Engineer: The target is a Methanosarcinales protein, the cytotoxic translational repressor of a toxin-antitoxin stability system, and the binder is an antibody Fv.

Target sequence: MSYDVLIERNAIREIKKFPKHDIQRIKETLKKLPDFPTGLDVKKLAGTRNIYRVRAGDYRILVELEINTLKVFSVIHRKQAYK

Starting Fv: VH: EVQLVESGGGLIQPGGSLRLSCVVSGFTSDDDDMSWIRQAPGKGLEWVSVIILGTIKYYADSVKGRFTISRDSSQNTLYLQMNSLRAEDTAVYYCARDDDRFDAWGQGTLVTVSS VL: DIQMTQSPSPLSASVGDRVTITCQASQDISNMLNWYQQKPGKAPKLLIHDADSLQAGVPSRFSGSGSGTDFTFTISSLQPEDIATYYCQQPSLSRATFGGGTKVEIK

Predicted starting complex, target first:
Amino acid sequence: MSYDVLIERNAIREIKKFPKHDIQRIKETLKKLPDFPTGLDVKKLAGTRNIYRVRAGDYRILVELEINTLKVFSVIHRKQAYK
Amino acid sequence: EVQLVESGGGLIQPGGSLRLSCVVSGFTSDDDDMSWIRQAPGKGLEWVSVIILGTIKYYADSVKGRFTISRDSSQNTLYLQMNSLRAEDTAVYYCARDDDRFDAWGQGTLVTVSS
Amino acid sequence: DIQMTQSPSPLSASVGDRVTITCQASQDISNMLNWYQQKPGKAPKLLIHDADSLQAGVPSRFSGSGSGTDFTFTISSLQPEDIATYYCQQPSLSRATFGGGTKVEIK
């Protein structure tokens, strides 16, 4: 089963601020999202019913899982994820 | 200076195919998102498609499955491949830079789909 | 999809009038709304982004306001060169949508 992947404008703005080699790594992970969770390093976020994080190197891609849609709403550095 | 120049419009029969081009200069094509917007004669603006981060693509429901947006970064050119054309696809097609707003537009290229 | 409802359409006014165009979004879009001017035979031109921020070179008689679902575009004193069609637009990346347009004419 393949998901429709939506990326929110705010997430794109966050990605564009990162160094270019990190952007490329994030892009590679984004290309795999239609097959979520297959081949991805995924954790469900505690206290949520449908929020997951997907690892892309030093970055965390935050997604909301809906019936046919995986919505990327944020991409953050792992340092921010531990605060 | 940012410039966008569309080409490839013309008259085509229903069911036909056409490829639009948009040659971009004055900004780095790898970092900018690009959209196609169309306007039927005497009608309003309709967003058609976007390519983001050079690889991720979205389409309006009216064209999904028939149109394909693509990009050749070596030639700094955006494409719109239009298949299975219908009379309702008749419009001026614009390419635009997409950075939370359409702040740079081409002049448009007319596509007429008619028997 | 987010639907954008624009009114009035069309609009007739006299030179010097204050002109107001409204745009209503079907859901909360914060301040993420743009306004464009289009003259016949020309590409649209961005006037206002993020509801109230004027693009460089845009005359100060143009302004915008609003947030959430209700937005307003104003020409404080209509000039002959302002005859055009005006569009609002929400910039959602996967589903950008435009209002239906408001054609502004001189009486």

Residues are numbered sequentially along each chain, with HC and LC marking the binder's heavy and light chains. What is the site like?

Analyst: It spans target strand residues V5, L6, I7 and K71, loop residue E8, and helical residues R9, N10, I12, R13, I15, K16, K27 and K31. All structures and binding changes here are computed predictions, not laboratory measurements.

Engineer: What does LC S92F, in CDR-L3, do to the starting design?

Analyst: The modelled interface improves. The starting Fv cannot be placed reliably on the target, whereas in this variant LC F92 rests against target E8 and makes a backbone-to-backbone hydrogen bond with target R9. The ring may help settle the loop by offering more surface than serine. This becomes the parent sequence, the best so far and the basis for further substitutions.

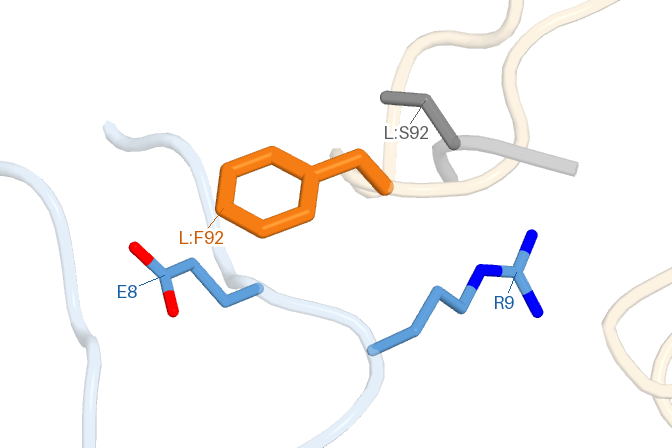
LC S92F beside target E8 and R9, with the old side chain in gray, the new one in orange and target residues in blue. Here and below, any dashes link polar atoms that lie close in one sampled model; a bond that most other predictions lack is treated as absent in the text.

Engineer: How about HC V50I, in CDR-H2?

Analyst: It is predicted to be neutral. Valine and isoleucine both only graze target R9, so the extra carbon seems to add little. A salt bridge appears between HC D100 and target R9 without a clear benefit, and the parent sequence keeps valine.

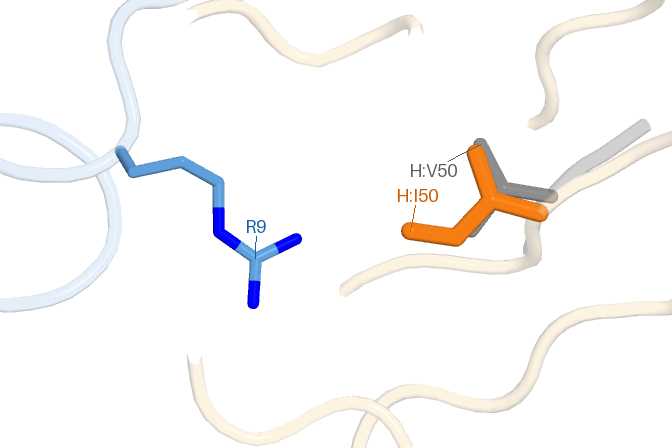
HC V50I beside target R9.

Engineer: And HC T55S, in the same loop?

Analyst: That is predicted to be beneficial. Threonine lies against target K27, while serine hydrogen-bonds to target K27 and K31, perhaps because losing the methyl frees the hydroxyl to turn toward them. Target R9 also gains packing and a salt bridge from HC D100, plus a hydrogen bond from the LC P91 backbone. The substitution is carried forward.

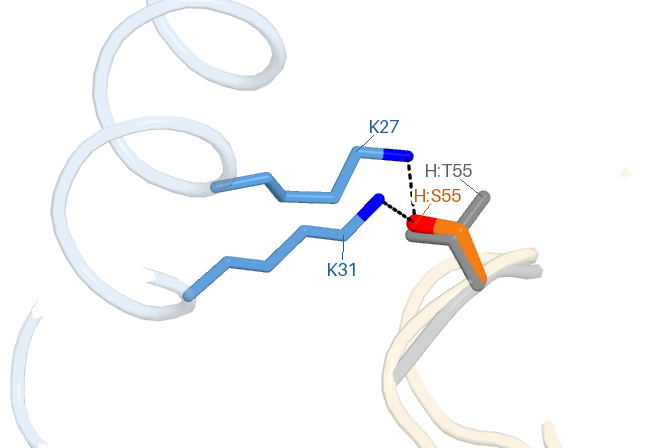
HC T55S with target K27 and K31.

Engineer: What happens with HC L53K, also in CDR-H2?

Analyst: The modelled interface deteriorates sharply. Leucine sits against target I15, K16 and K27, with a backbone hydrogen bond to that K27, but the lysine variant has no dependable placement. A positive charge probably fits poorly between a hydrophobic residue and two lysines. Leucine stays.

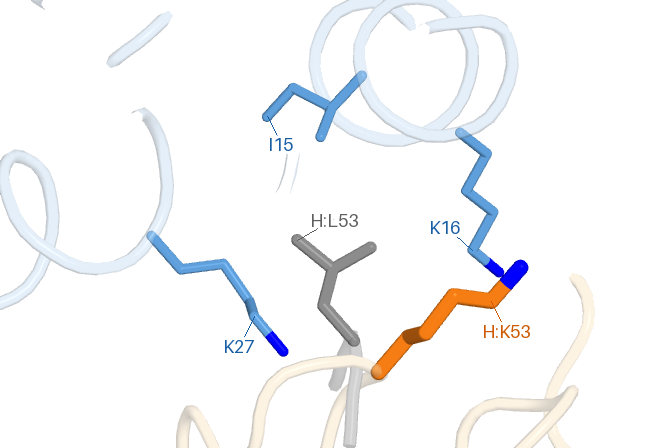
HC L53K laid onto the earlier design's pose, with target I15, K16 and K27.

Engineer: How does LC L93Y fare in CDR-L3?

Analyst: The modelled interface is essentially unchanged. Tyrosine keeps leucine's contacts with target E8 and K71 and also reaches target L6. However, HC D100 loses its packing and salt bridge with target R9, and LC S94 stops packing against target I7. These changes may cancel out, and the substitution is not adopted.

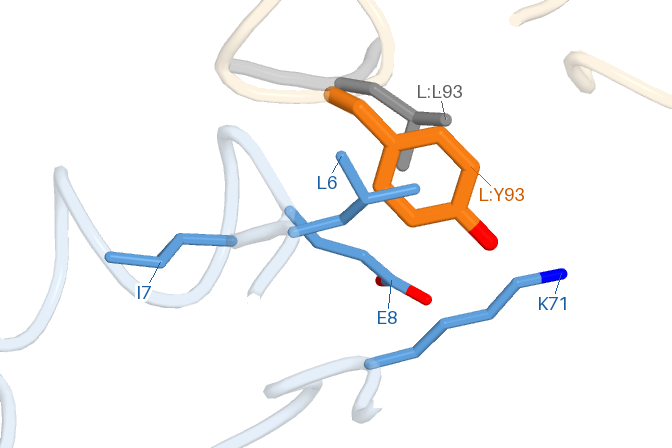
LC L93Y with target L6, I7, E8 and K71.

Engineer: What about LC R95G, further along that loop?

Analyst: It is predicted to be strongly deleterious. Arginine leans on target L6, and with glycine the Fv no longer docks convincingly. The cause could be the lost contact or the backbone flexibility that glycine brings. The parent sequence stands.

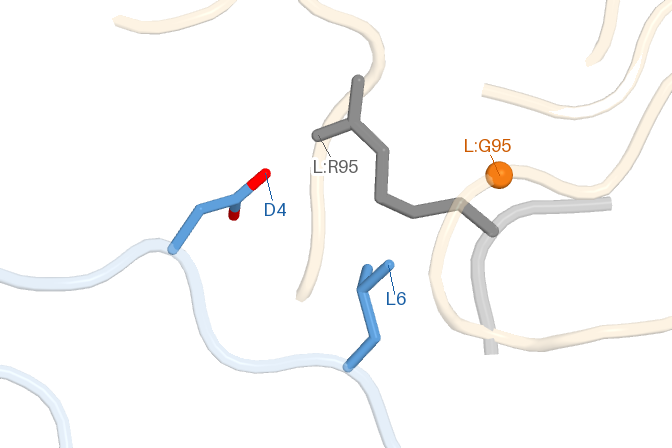
LC R95G laid onto the earlier design's pose, with target D4 and L6.

Engineer: What does HC D33Y do in CDR-H1?

Analyst: The modelled interface deteriorates greatly. Aspartate forms salt bridges with target R9 and K16, which tyrosine trades for packing against target R9 and I12. HC I56 also gains contact with target I7, but the added packing apparently cannot replace a negative charge between two basic residues. Aspartate is retained.

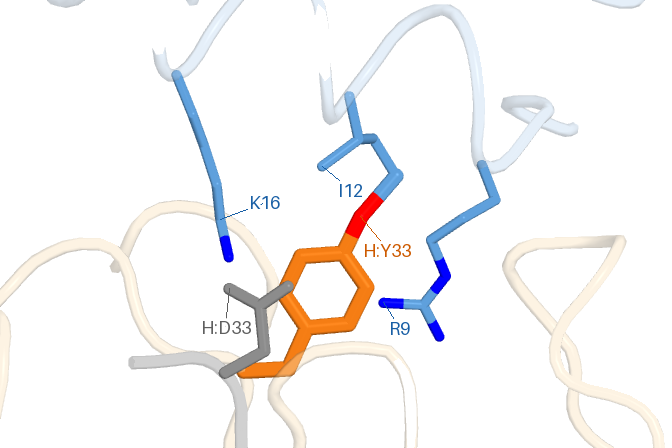
HC D33Y with target R9, I12 and K16.

Engineer: And HC Y58F, in CDR-H2?

Analyst: The modelled interface improves. Tyrosine hydrogen-bonds to the target V5 backbone and touches target V5, L6 and I7, while phenylalanine keeps only the I7 contact. HC K64 gains a salt bridge with target D4, HC I56 trades target L30 for K31, and HC D100 lets go of target R9. Removing the hydroxyl may let the Fv settle differently, though these mixed changes do not clearly explain the gain. Phenylalanine joins the parent sequence.

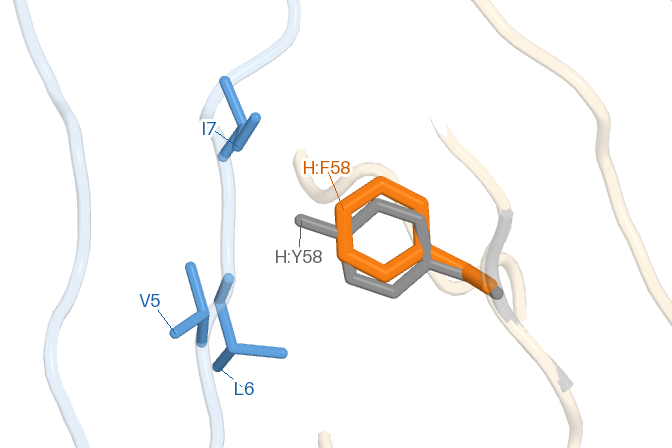
HC Y58F with target V5, L6 and I7.

Engineer: What is the prediction for LC L93A?

Analyst: It is predicted to be highly deleterious. In the current parent sequence, leucine packs against target E8, whereas alanine merely brushes target I7. A methyl group is probably too short to cover this part of the site, so leucine remains.

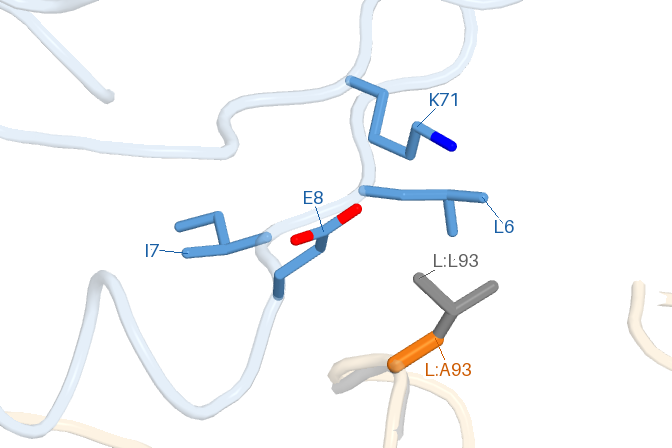
LC L93A with target L6, I7, E8 and K71.

Engineer: How does HC S55Y turn out?

Analyst: The modelled interface deteriorates severely. Serine hydrogen-bonds to target K27, and the tyrosine variant has no reliable binding geometry. Since serine also outperforms threonine, the position seems to suit a small side chain with its hydroxyl near the backbone. Serine is kept.

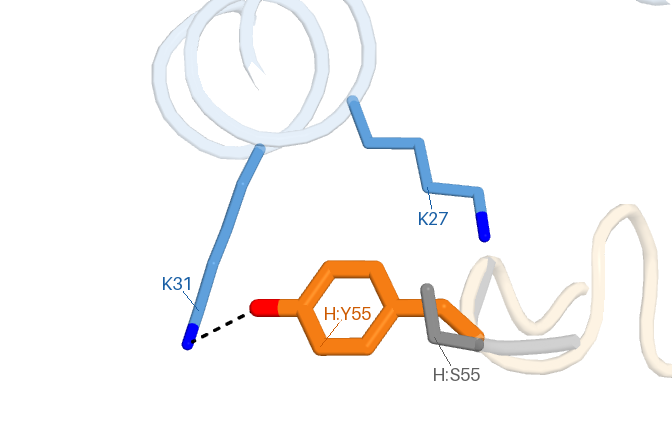
HC S55Y with target K27 and K31.

Engineer: What about LC S94V, in CDR-L3?

Analyst: It is predicted to be beneficial. Valine gives up serine's side-chain hydrogen bond to the target I7 backbone, but keeps the backbone-to-backbone bond and packing there and adds target I12. HC L53 now reaches that I12 too, and HC D100 regains its packing and salt bridge with target R9. Covering the two isoleucines plausibly outweighs the losses, which include the HC K64 bridge to target D4 and LC R95 packing against target L6. Valine enters the parent sequence.

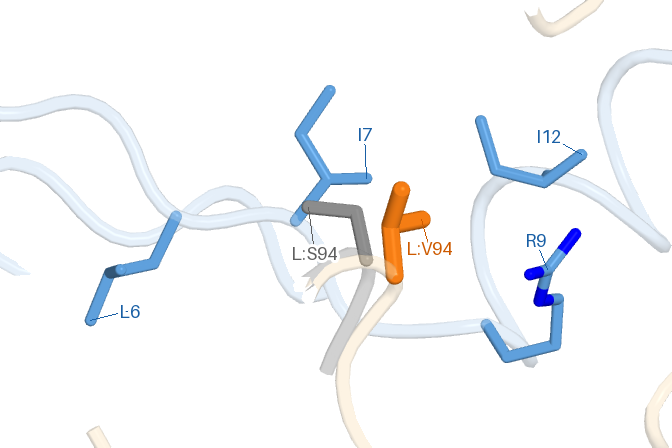
LC S94V with target L6, I7, R9 and I12.

Engineer: What comes of HC L53Y?

Analyst: It is predicted to be strongly deleterious. Leucine contacts target I12, I15, K16 and K27. Tyrosine keeps both lysines, reaches target I23 and hydrogen-bonds to the target K16 backbone, but loses target I12 and I15 and the backbone bond to target K27. The ring may not fit where leucine does.

Elsewhere, HC I56 leaves target K31, and HC D61 comes near the like charge of target D4. LC R95 gains a salt bridge to that D4 and packing against target L6, apparently too little to compensate. The variant is set aside.

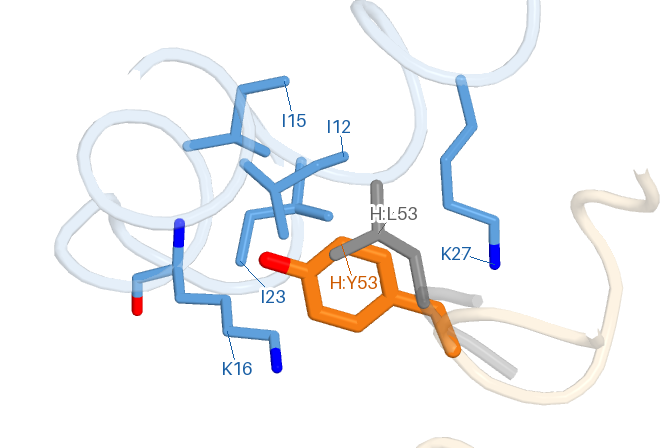
HC L53Y with target I12, I15, K16, I23 and K27.

Engineer: And LC L93R?

Analyst: The modelled interface deteriorates sharply. Arginine lies against target L6 instead of E8 and brings its positive charge close to target K71, where repulsion is likely. Packing is also lost between HC I56 and target K31, and between HC D100 and target R9. The parent sequence keeps leucine.

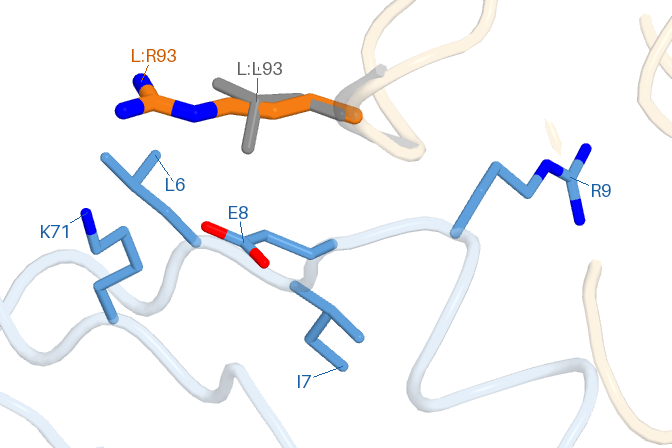
LC L93R with target L6, I7, E8, R9 and K71.

Engineer: How does LC R95S compare with the parent sequence?

Analyst: It is predicted to be neutral and is not carried forward. Arginine by now only skims target V5 and L6, and serine skims just L6, so there is little to lose. The contrast with glycine may reflect backbone flexibility, although that variant comes from an earlier parent sequence in which arginine makes closer contact.

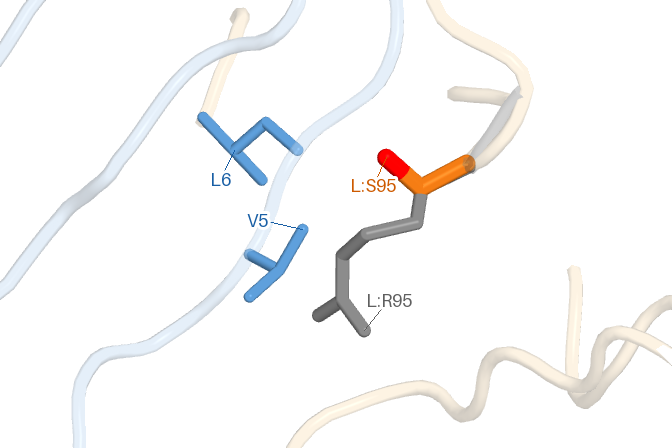
LC R95S with target V5 and L6.

Engineer: What does HC L53S do?

Analyst: The modelled interface deteriorates greatly, so leucine stays. Serine makes only a glancing contact with target K16, giving up leucine's packing and its backbone bond to target K27. HC I56 and HC D100 also stop packing against target K31 and R9, respectively. Together with lysine and tyrosine, this suggests the position needs both leucine's shape and its hydrophobicity.

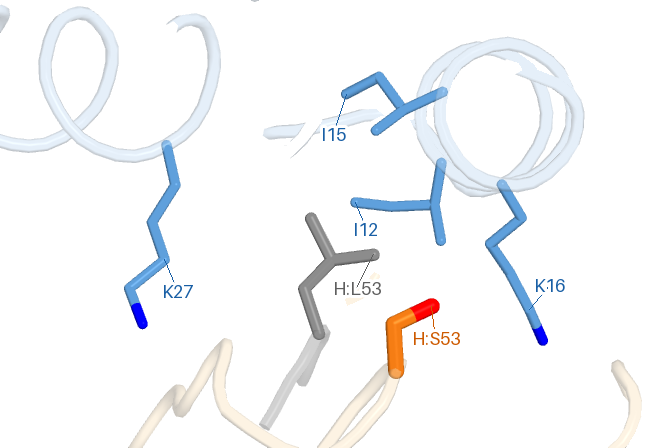
HC L53S with target I12, I15, K16 and K27.

Engineer: How about HC I56Q, in CDR-H2?

Analyst: It is predicted to be deleterious. Isoleucine rests against target K27 and K31. Glutamine keeps the latter contact but swaps the former for a hydrogen bond to the target K27 backbone, while LC R95 gains a salt bridge with target D4 and packing against target L6. Lysines have long hydrocarbon stems, which a nonpolar side chain probably covers better. Isoleucine remains.

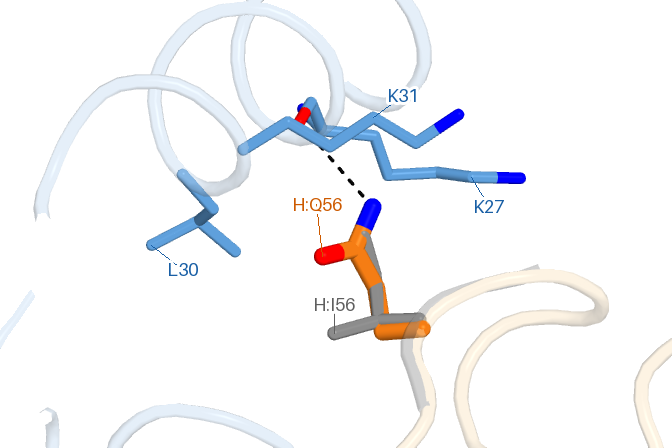
HC I56Q with target K27, L30 and K31.

Engineer: What happens with LC R95M?

Analyst: The modelled interface holds about level. Methionine settles against target L6, which arginine only grazes, yet brings no clear gain. As with serine, removing the charge seems to matter little. The parent sequence is unchanged.

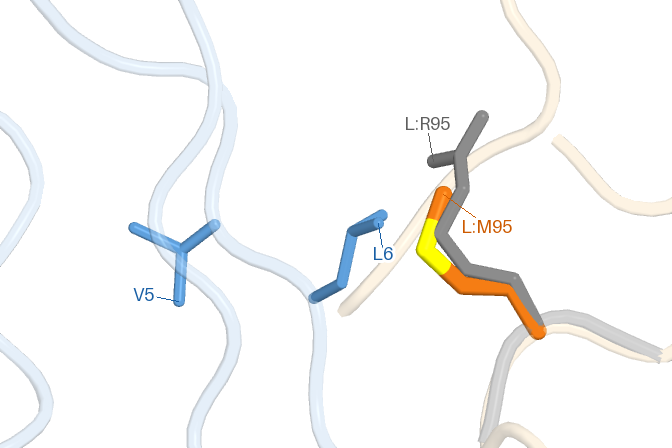
LC R95M with target V5 and L6.

Engineer: And HC I56R?

Analyst: That is predicted to be highly deleterious. Arginine keeps isoleucine's contact with target K27 but loses target K31, and LC R95 again picks up target D4 and L6 without rescuing the variant. The lost packing and a positive charge near two lysines may explain why it fares worse than glutamine. It is not adopted.

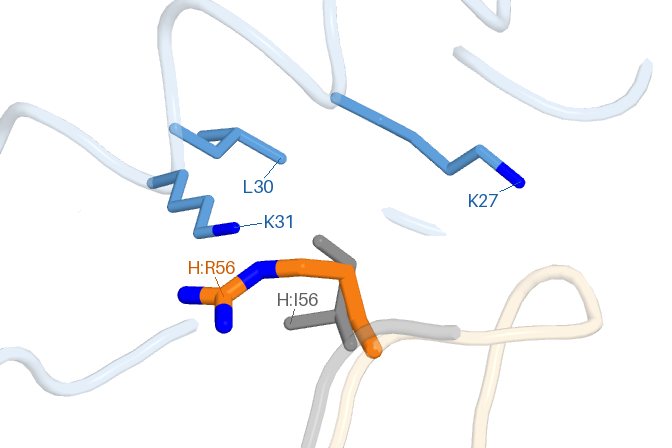
HC I56R with target K27, L30 and K31.

Engineer: Which design is best overall?

Analyst: The one carrying HC T55S + HC Y58F + LC S92F + LC S94V. Its modelled interface improves greatly over the start and is predicted with confidence.

Final Fv: VH: EVQLVESGGGLIQPGGSLRLSCVVSGFTSDDDDMSWIRQAPGKGLEWVSVIILGSIKFYADSVKGRFTISRDSSQNTLYLQMNSLRAEDTAVYYCARDDDRFDAWGQGTLVTVSS VL: DIQMTQSPSPLSASVGDRVTITCQASQDISNMLNWYQQKPGKAPKLLIHDADSLQAGVPSRFSGSGSGTDFTFTISSLQPEDIATYYCQQPFLVRATFGGGTKVEIK

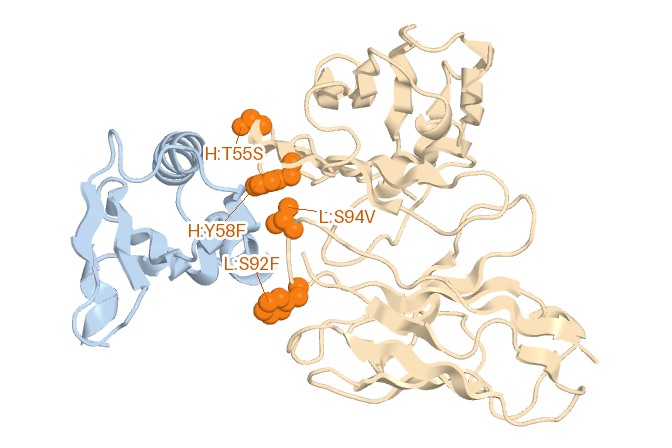
The whole final complex, with the target in pale blue, the binder in pale orange and side chains that differ from the start as orange spheres.

Engineer: So what does this target want from a binder?

Analyst: The predictions favor acidic side chains facing its basic helical surface. HC D33 forms salt bridges with target R9 and K16, HC D98 with target R9, and HC D100 with target R9 and R13. Of these, only HC D33 is tested directly, and the HC D100 bridge to target R9 comes and goes without tracking the outcome.

In CDR-H2, they favor aliphatic packing: HC I52 against target I12, HC L53 among target I12, I15, K16 and K27, and HC I56 across target K27 and K31. Alongside these, the small HC S55 hydrogen-bonds to target K27, and HC F58 sets a ring with no hydroxyl against target I7.

In CDR-L3, they favor backbone hydrogen bonds to target I7 and R9, supported by nonpolar side chains. LC V94 covers target I7 and I12, while LC F92 and LC L93 cover target E8, with tyrosine tolerated in place of that leucine.

The predictions argue against positive charge at HC 53, HC 56 or LC 93, all near target lysines. They also disfavor tyrosine at HC 33, HC 53 or HC 55, very small side chains at HC 53 or LC 93, and glutamine at HC 56. LC 95 accepts arginine, serine or methionine, but glycine there is best avoided.